The target is the Transposase IS110-like N-terminal domain-containing protein from an unclassified Hymenobacter.

Target sequence: MRAASPLTPLKYVVGIDIAKDTFVACFGHIDTSQHLSFGKETTFANTLAGFTALLVWTAKQQVVAAPQWFVVEATGVYYEELAYFLADNAQALSVLLPNKVKHFA

Starting binder sequence: MQLLREERSIEDGNEKVIYFLRDDSGREGRMIVIVDKNGEVVAYKFENFPDKPKEKRLLPAFLVLLQ

Structure prediction before any mutation:
Amino acid sequence: MRAASPLTPLKYVVGIDIAKDTFVACFGHIDTSQHLSFGKETTFANTLAGFTALLVWTAKQQVVAAPQWFVVEATGVYYEELAYFLADNAQALSVLLPNKVKHFA
Amino acid sequence: MQLLREERSIEDGNEKVIYFLRDDSGREGRMIVIVDKNGEVVAYKFENFPDKPKEKRLLPAFLVLLQ
């Protein structure tokens, strides 16, 4: 049974929780019926090797080619090397600033 | 999770976007996003979900997918 479903990913997101030596990533998408789905989390080293593995991992999860965004909350400076790597590899990244975003009651 | 509809309004000069969602168990809830005049997200939250997802990793990812 091939994936003959009419449901096609419209865009992908990679959510990242960054720490000093590692980060955890989740991969998700929204499809043509506006259904959002996320897979299991995977941990990577906060190093060039880990960044490279992240890109390979995200590429393997795209069923069809579609725009992809990374997102991270800026909890310190540990995200900066990843941010430079993603920019150097033409990847879109959204950085959310927790102190600016947390005032919603 | 299924996006059902969205509503947009202006509150105090910011745009408020409400995304109405249904999870895989059929429970309905909302994601509320406040966007400032410069287009930057200044607040977001899930509301009315009895068992919401972990917020640390998934909430920003939902925000990106729903924009």

Every structure described here, and every gain, loss or neutral effect, is a computational estimate rather than a measurement.

## Candidate 1

Problem: Is P60D+A61L predicted to raise the binder's affinity?

Solution: No, predicted affinity falls. Both replacements lie in the binder's helix. P60 packs against target V71, E73 and L96, whereas D60 touches G15 and V71. L61 keeps alanine's contacts with target V13 and F38 and adds H29 and L36, but binder F62 loses target F38. A charge beside a nonpolar surface could be costly, as could the extra bulk, and this pair cannot separate the two.

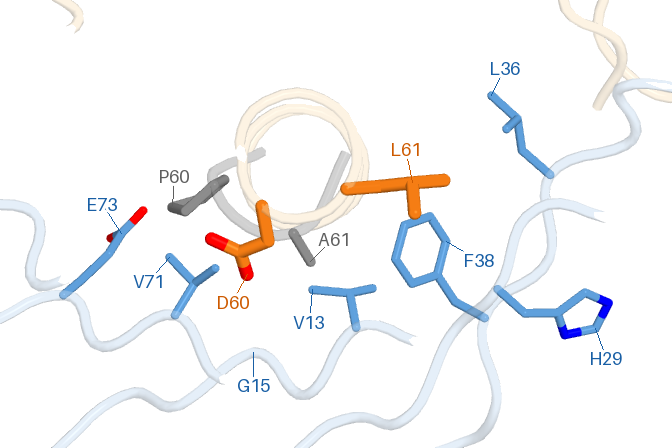
A61L and P60D near target V13, F38, V71 and E73, with old side chains gray, new ones orange and target residues blue. Each close-up shows one of several predicted models, with close polar atoms joined by dashes; the text counts only contacts that most of the models share.

## Candidate 2

Problem: Does A61T make this a better binder in the model?

Solution: No, a far worse one, with no reliable predicted placement on the target. Alanine's methyl group rests against target V13 and F38. Threonine adds a hydroxyl and a branch near the backbone, which probably suit neither this close nonpolar contact nor the helix.

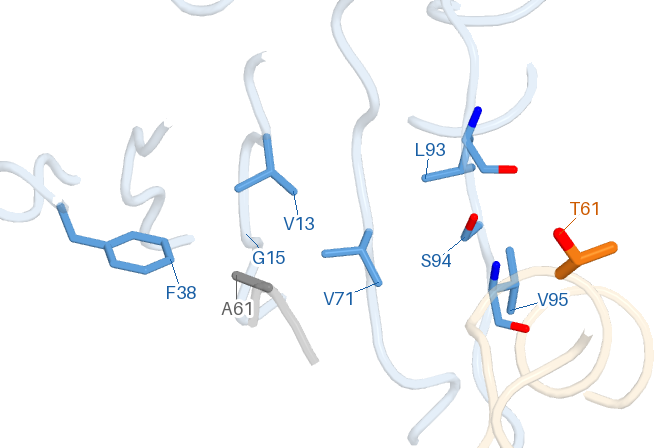
A61T laid onto the baseline pose, near target V13, G15, F38 and V71.

## Candidate 3

Problem: Does I34V do anything to predicted binding?

Solution: Not really, it is about neutral. I34, in the binder's third strand, packs against target F104, and the shorter valine makes no consistent contact. That touch seems to contribute little. The starting design remains the baseline.

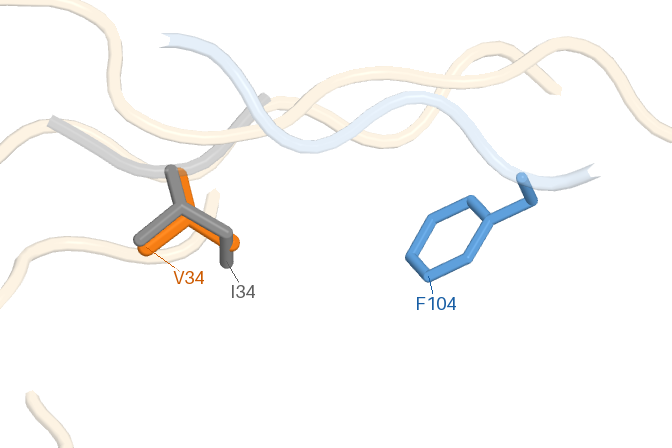
I34V beside target F104.

## Candidate 4

Problem: Is V41T+F62M expected to cost us any binding?

Solution: No, predicted binding improves, and this becomes the baseline. Binder loop residue V41 only grazes target V101, and T41 has no lasting contact here. In the helix, M62 retains phenylalanine's packing against target L36 and F38. Flexible methionine may fit better, or polar threonine may suit an exposed loop, but neither can be credited separately.

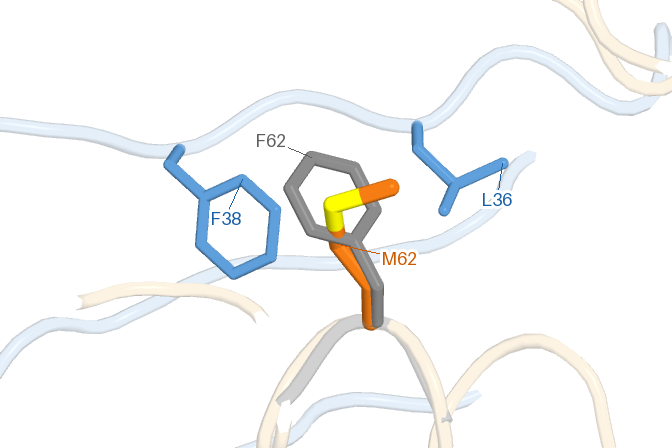
F62M beside target L36 and F38.

## Candidate 5

Problem: Is A43G a gain-of-affinity replacement in the model?

Solution: Yes, predicted affinity improves, and G43 joins the baseline. A43, in the binder's fourth strand, packs against target K102 at this stage, while glycine just brushes K100 and F104. The contacts do not explain the gain, though losing the methyl group might let the two backbones settle together.

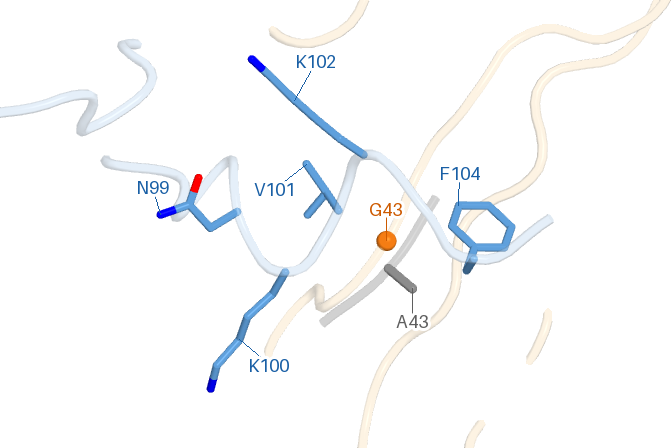
A43G near target K100, K102 and F104.

## Candidate 6

Problem: Is Q2Y+L65F predicted to make a better binder?

Solution: No, a much worse one, whose position on the target is uncertain. Q2, in the binder's first strand, hydrogen-bonds to the backbone of target S33 and Q34 and packs against H35. Helix residue L65 nestles among target K11, Y12, V13, H29, I30, L36 and F38. Tyrosine may forfeit the hydrogen bonds, and phenylalanine may crowd the pocket.

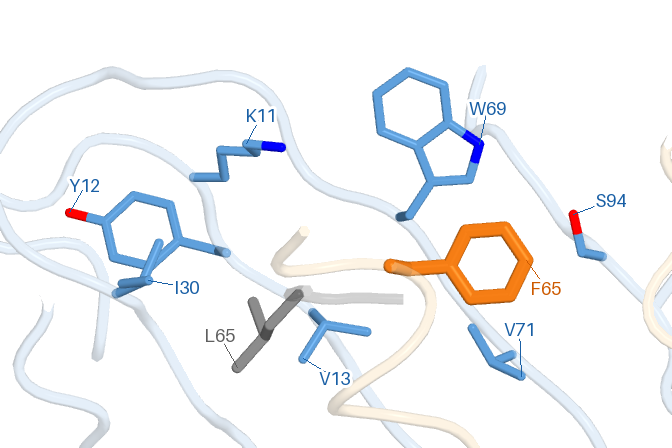
L65F near target K11, Y12, V13 and I30.

## Candidate 7

Problem: Does A61M have any effect on computed binding?

Solution: Yes, it weakens it greatly. Methionine leaves target V13 and F38 for V71, E73 and L96, the patch that binder P60 occupies in the baseline. Binder M1 and Q2 also lose hydrogen bonds to target S33, Q34 and H35. The long side chain apparently cannot fit alanine's space and shifts the binder.

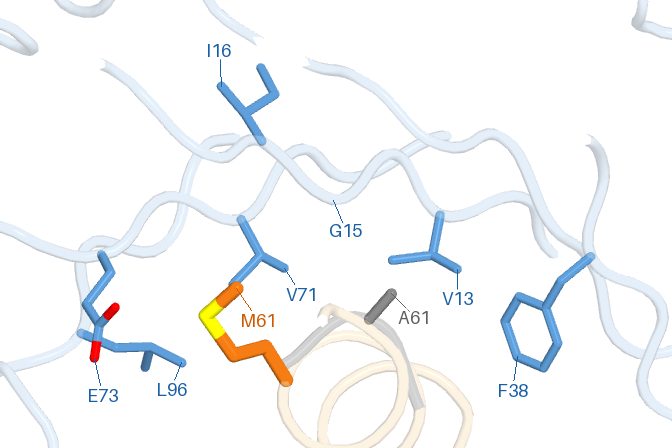
A61M among target V13, F38, V71, E73 and L96.

## Candidate 8

Problem: Does L65Y cost us anything in predicted binding?

Solution: Yes, a great deal, and no dependable pose emerges. Leucine fills a largely nonpolar pocket that includes target V13, I30, L36 and F38. Tyrosine's rigid ring is probably the wrong size and shape, and its hydroxyl would need a partner if buried.

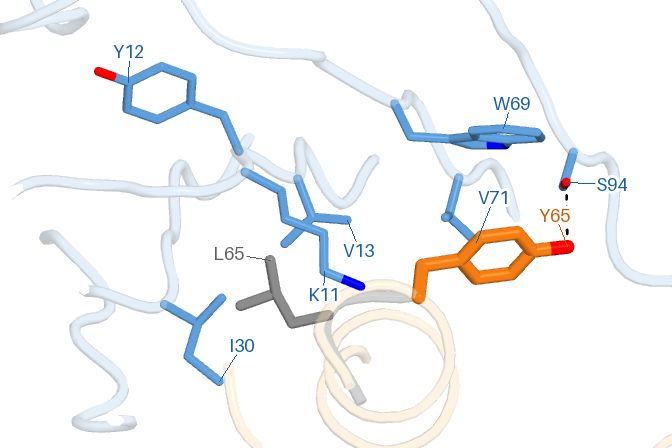
L65Y near target K11, Y12, V13 and I30.

## Candidate 9

Problem: Does L3K+M31L bring a predicted gain in affinity?

Solution: Yes, and both replacements enter the baseline. K3 keeps leucine's packing and backbone hydrogen bond with target Q34, while position 31, in the third strand, has no stable target contact before or after. Elsewhere, binder E40 gains a salt bridge to target K100 and binder R57 reaches target C26, although binder Y44 loses its hydrogen bond to target E73. The benefit may be indirect, and it cannot be assigned to either replacement.

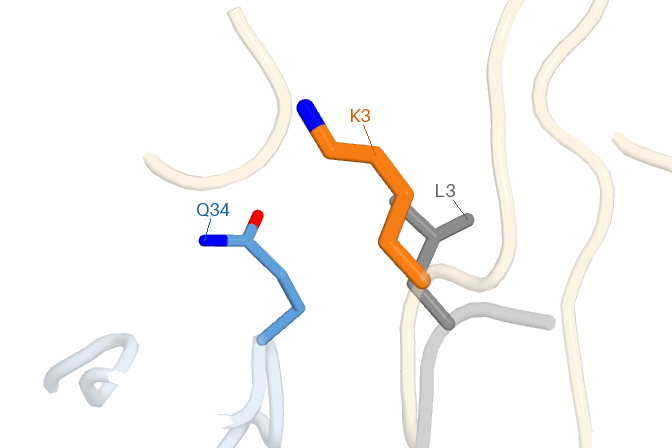
L3K beside target Q34.

## Candidate 10

Problem: Does A61M make the updated baseline a better binder in the model?

Solution: No, a far worse one. Methionine again abandons target V13 and F38, this time for I16, V71, V72 and E73. Binder Q67 gains a backbone hydrogen bond to target K11, which evidently cannot offset the apparent lack of room at position 61.

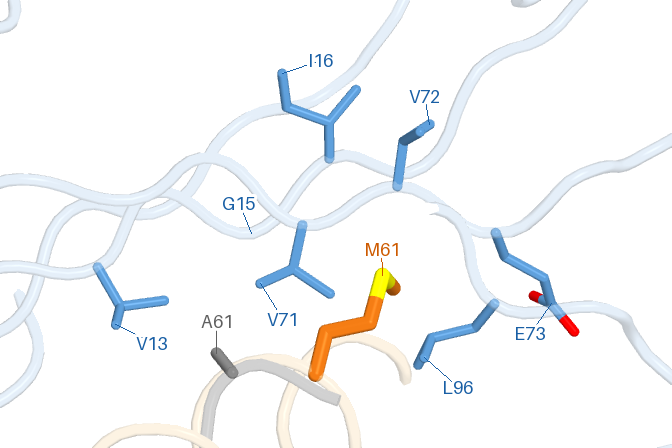
A61M near target V13, I16, V71, V72 and E73.

## Candidate 11

Problem: Does K3L+A61M change predicted binding at all?

Solution: Yes, it weakens it sharply. The restored L3 lacks the backbone hydrogen bond to target Q34 and only skims Q34 and L36. M61 packs against target V71 alone, and binder R57 loses its packing on target C26 and E41. Since A61M causes a large loss by itself, this says little about K3L.

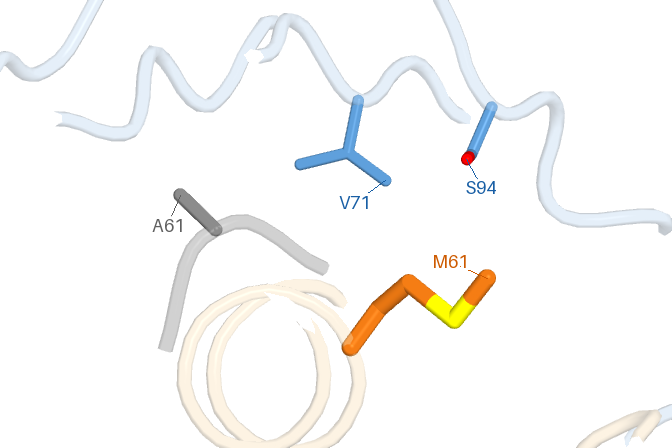
A61M near target V71 and S94, with the old binder laid onto the new pose.

## Candidate 12

Problem: Is there a predicted binding cost to V64Y+L65R?

Solution: Yes, a heavy one, and the binder cannot be placed with confidence. Helix residue V64 packs against target V13, W69 and V71, and its backbone hydrogen-bonds to K11. Tyrosine adds bulk there while arginine brings a charge to the leucine pocket next door. Either could unseat the helix.

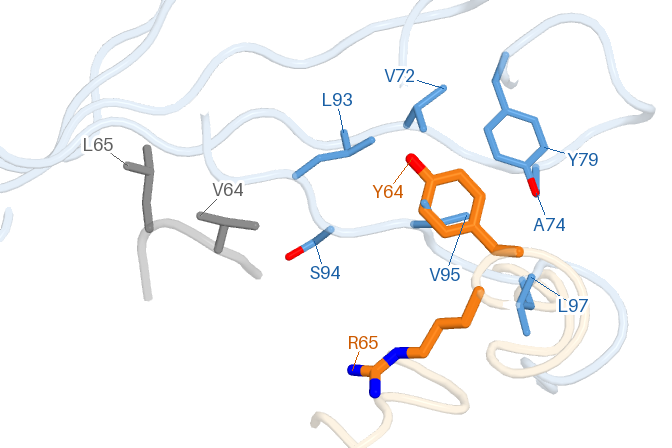
L65R and V64Y laid onto the baseline pose, near target V72, Y79, L93 and V95.

## Candidate 13

Problem: Is K3R+L65R expected to increase affinity?

Solution: No, predicted affinity drops steeply, with no trustworthy pose. K3R preserves the positive charge and could still pair with target Q34 through its backbone. L65R is the likelier culprit, since it puts a long, charged side chain against target V13, I30 and L36, but it is not tested alone.

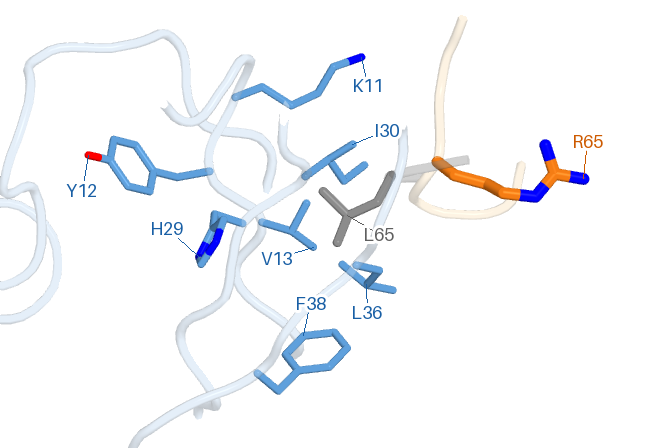
L65R among target V13, H29, I30, L36 and F38.

## Candidate 14

Problem: Does P53S make a better binder, as modelled?

Solution: No, it is about the same, so the baseline stands. Neither residue at this binder loop position holds a contact with the target. Binder E55 is no longer close to the like charge of target E41, but binder R57 loses packing on that same residue. These effects may cancel, or both may be minor.

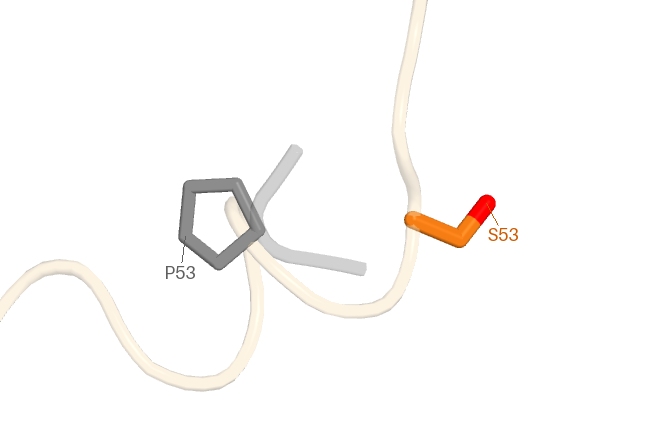
P53S, with the old binder laid onto the new pose and no target residue close enough to draw.

## Candidate 15

Problem: Does L65F on its own do anything to predicted binding?

Solution: Yes, it weakens it severely and leaves the pose unresolved. Phenylalanine is nonpolar like leucine, so hydrophobicity alone is not enough for the pocket around target V13, I30 and L36. Size and shape probably matter too. This replacement could also account for the loss with Q2Y+L65F.

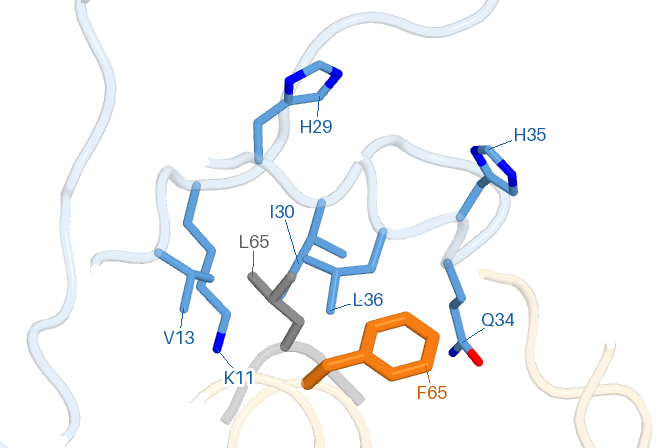
L65F near target V13, H29, I30 and L36.

## Candidate 16

Problem: Does K45E+L66R cost any binding in the model?

Solution: Yes, the predicted loss is large, and no convincing pose is found. K45, in the binder's fourth strand, lies against target F104 and A105, while L66, near the end of the helix, covers target L36. One replacement reverses a charge and the other puts a charge on a nonpolar contact. Their shares of the loss are unknown.

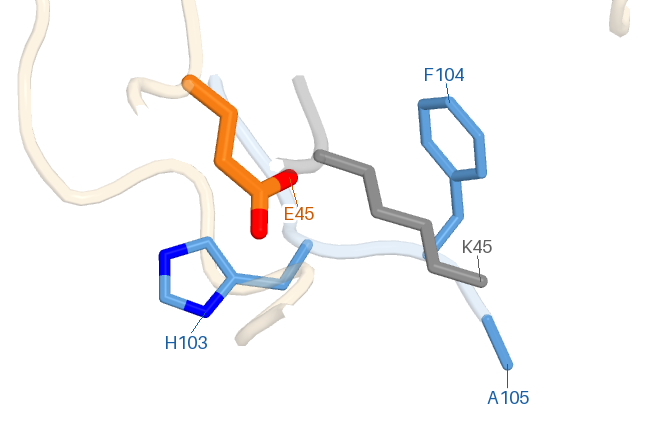
K45E laid onto the baseline pose, near target H103, F104 and A105.

## Candidate 17

Problem: Is V42F+L65H a predicted gain-of-affinity pair?

Solution: No, it greatly reduces predicted affinity, and the binder's placement is unclear. V42, in the fourth strand, forms a backbone hydrogen bond with target K102, which a bulky neighboring ring might disturb. Histidine puts a polar ring in the leucine pocket. A poor fit there would agree with the other results at position 65, though V42F may contribute.

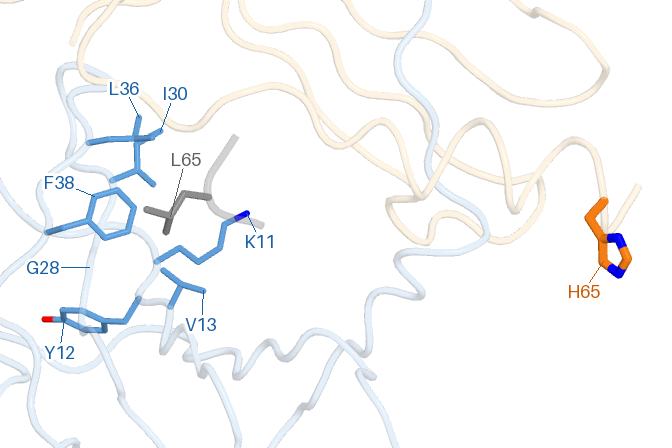
L65H laid onto the baseline pose, near target Y12, V13, I30, L36 and F38.

## What the predictions favor

The best design is candidate 9, which carries L3K+M31L+V41T+A43G+F62M. It is predicted to bind far better than the starting design, and its interface is modelled with confidence.

Final binder sequence: MQKLREERSIEDGNEKVIYFLRDDSGREGRLIVIVDKNGETVGYKFENFPDKPKEKRLLPAMLVLLQ

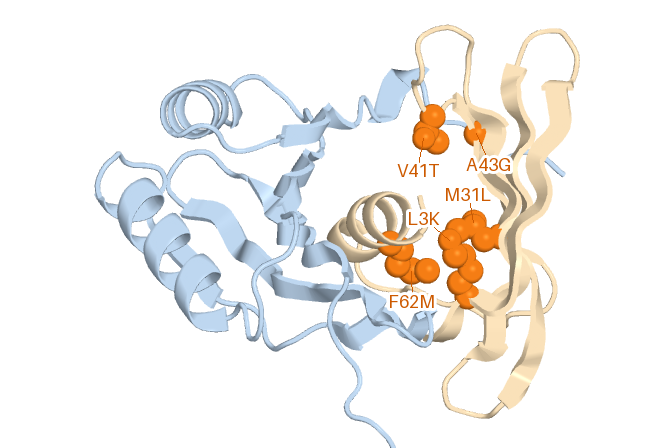
The final complex, with the target pale blue, the binder pale orange and side chains that differ from the start shown as orange spheres.

The predictions favor a closely fitted, nonpolar helix face against the target's strands. Binder position 61 needs to stay small, with alanine against target V13 and F38. Position 65 favors leucine in the pocket lined by target V13, I30, L36 and F38. Around them, binder P60 and V64 cover target V71, while L58, M62 and L66 cover target F38 and L36. Charged residues sit at the edge of this face, where binder R57 pairs with target D17 and E41, and binder K56 with target E73.

Backbone pairing holds the binder on either side. Binder M1 and K3 bond to target L36 and Q34, and binder V42 and Y44 bond to target K102. Near the latter pair, glycine is favored over alanine at binder position 43, and binder E40 forms a salt bridge with target K100. Binder positions 34 and 53 tolerate the modest changes tried.

Above all, the predictions argue against larger side chains at binder position 61 and aromatic rings at 65. Designs with new charges at 60, 65 or 66, or a reversed charge at 45, also fare worse, though each carries a second replacement that may share the blame.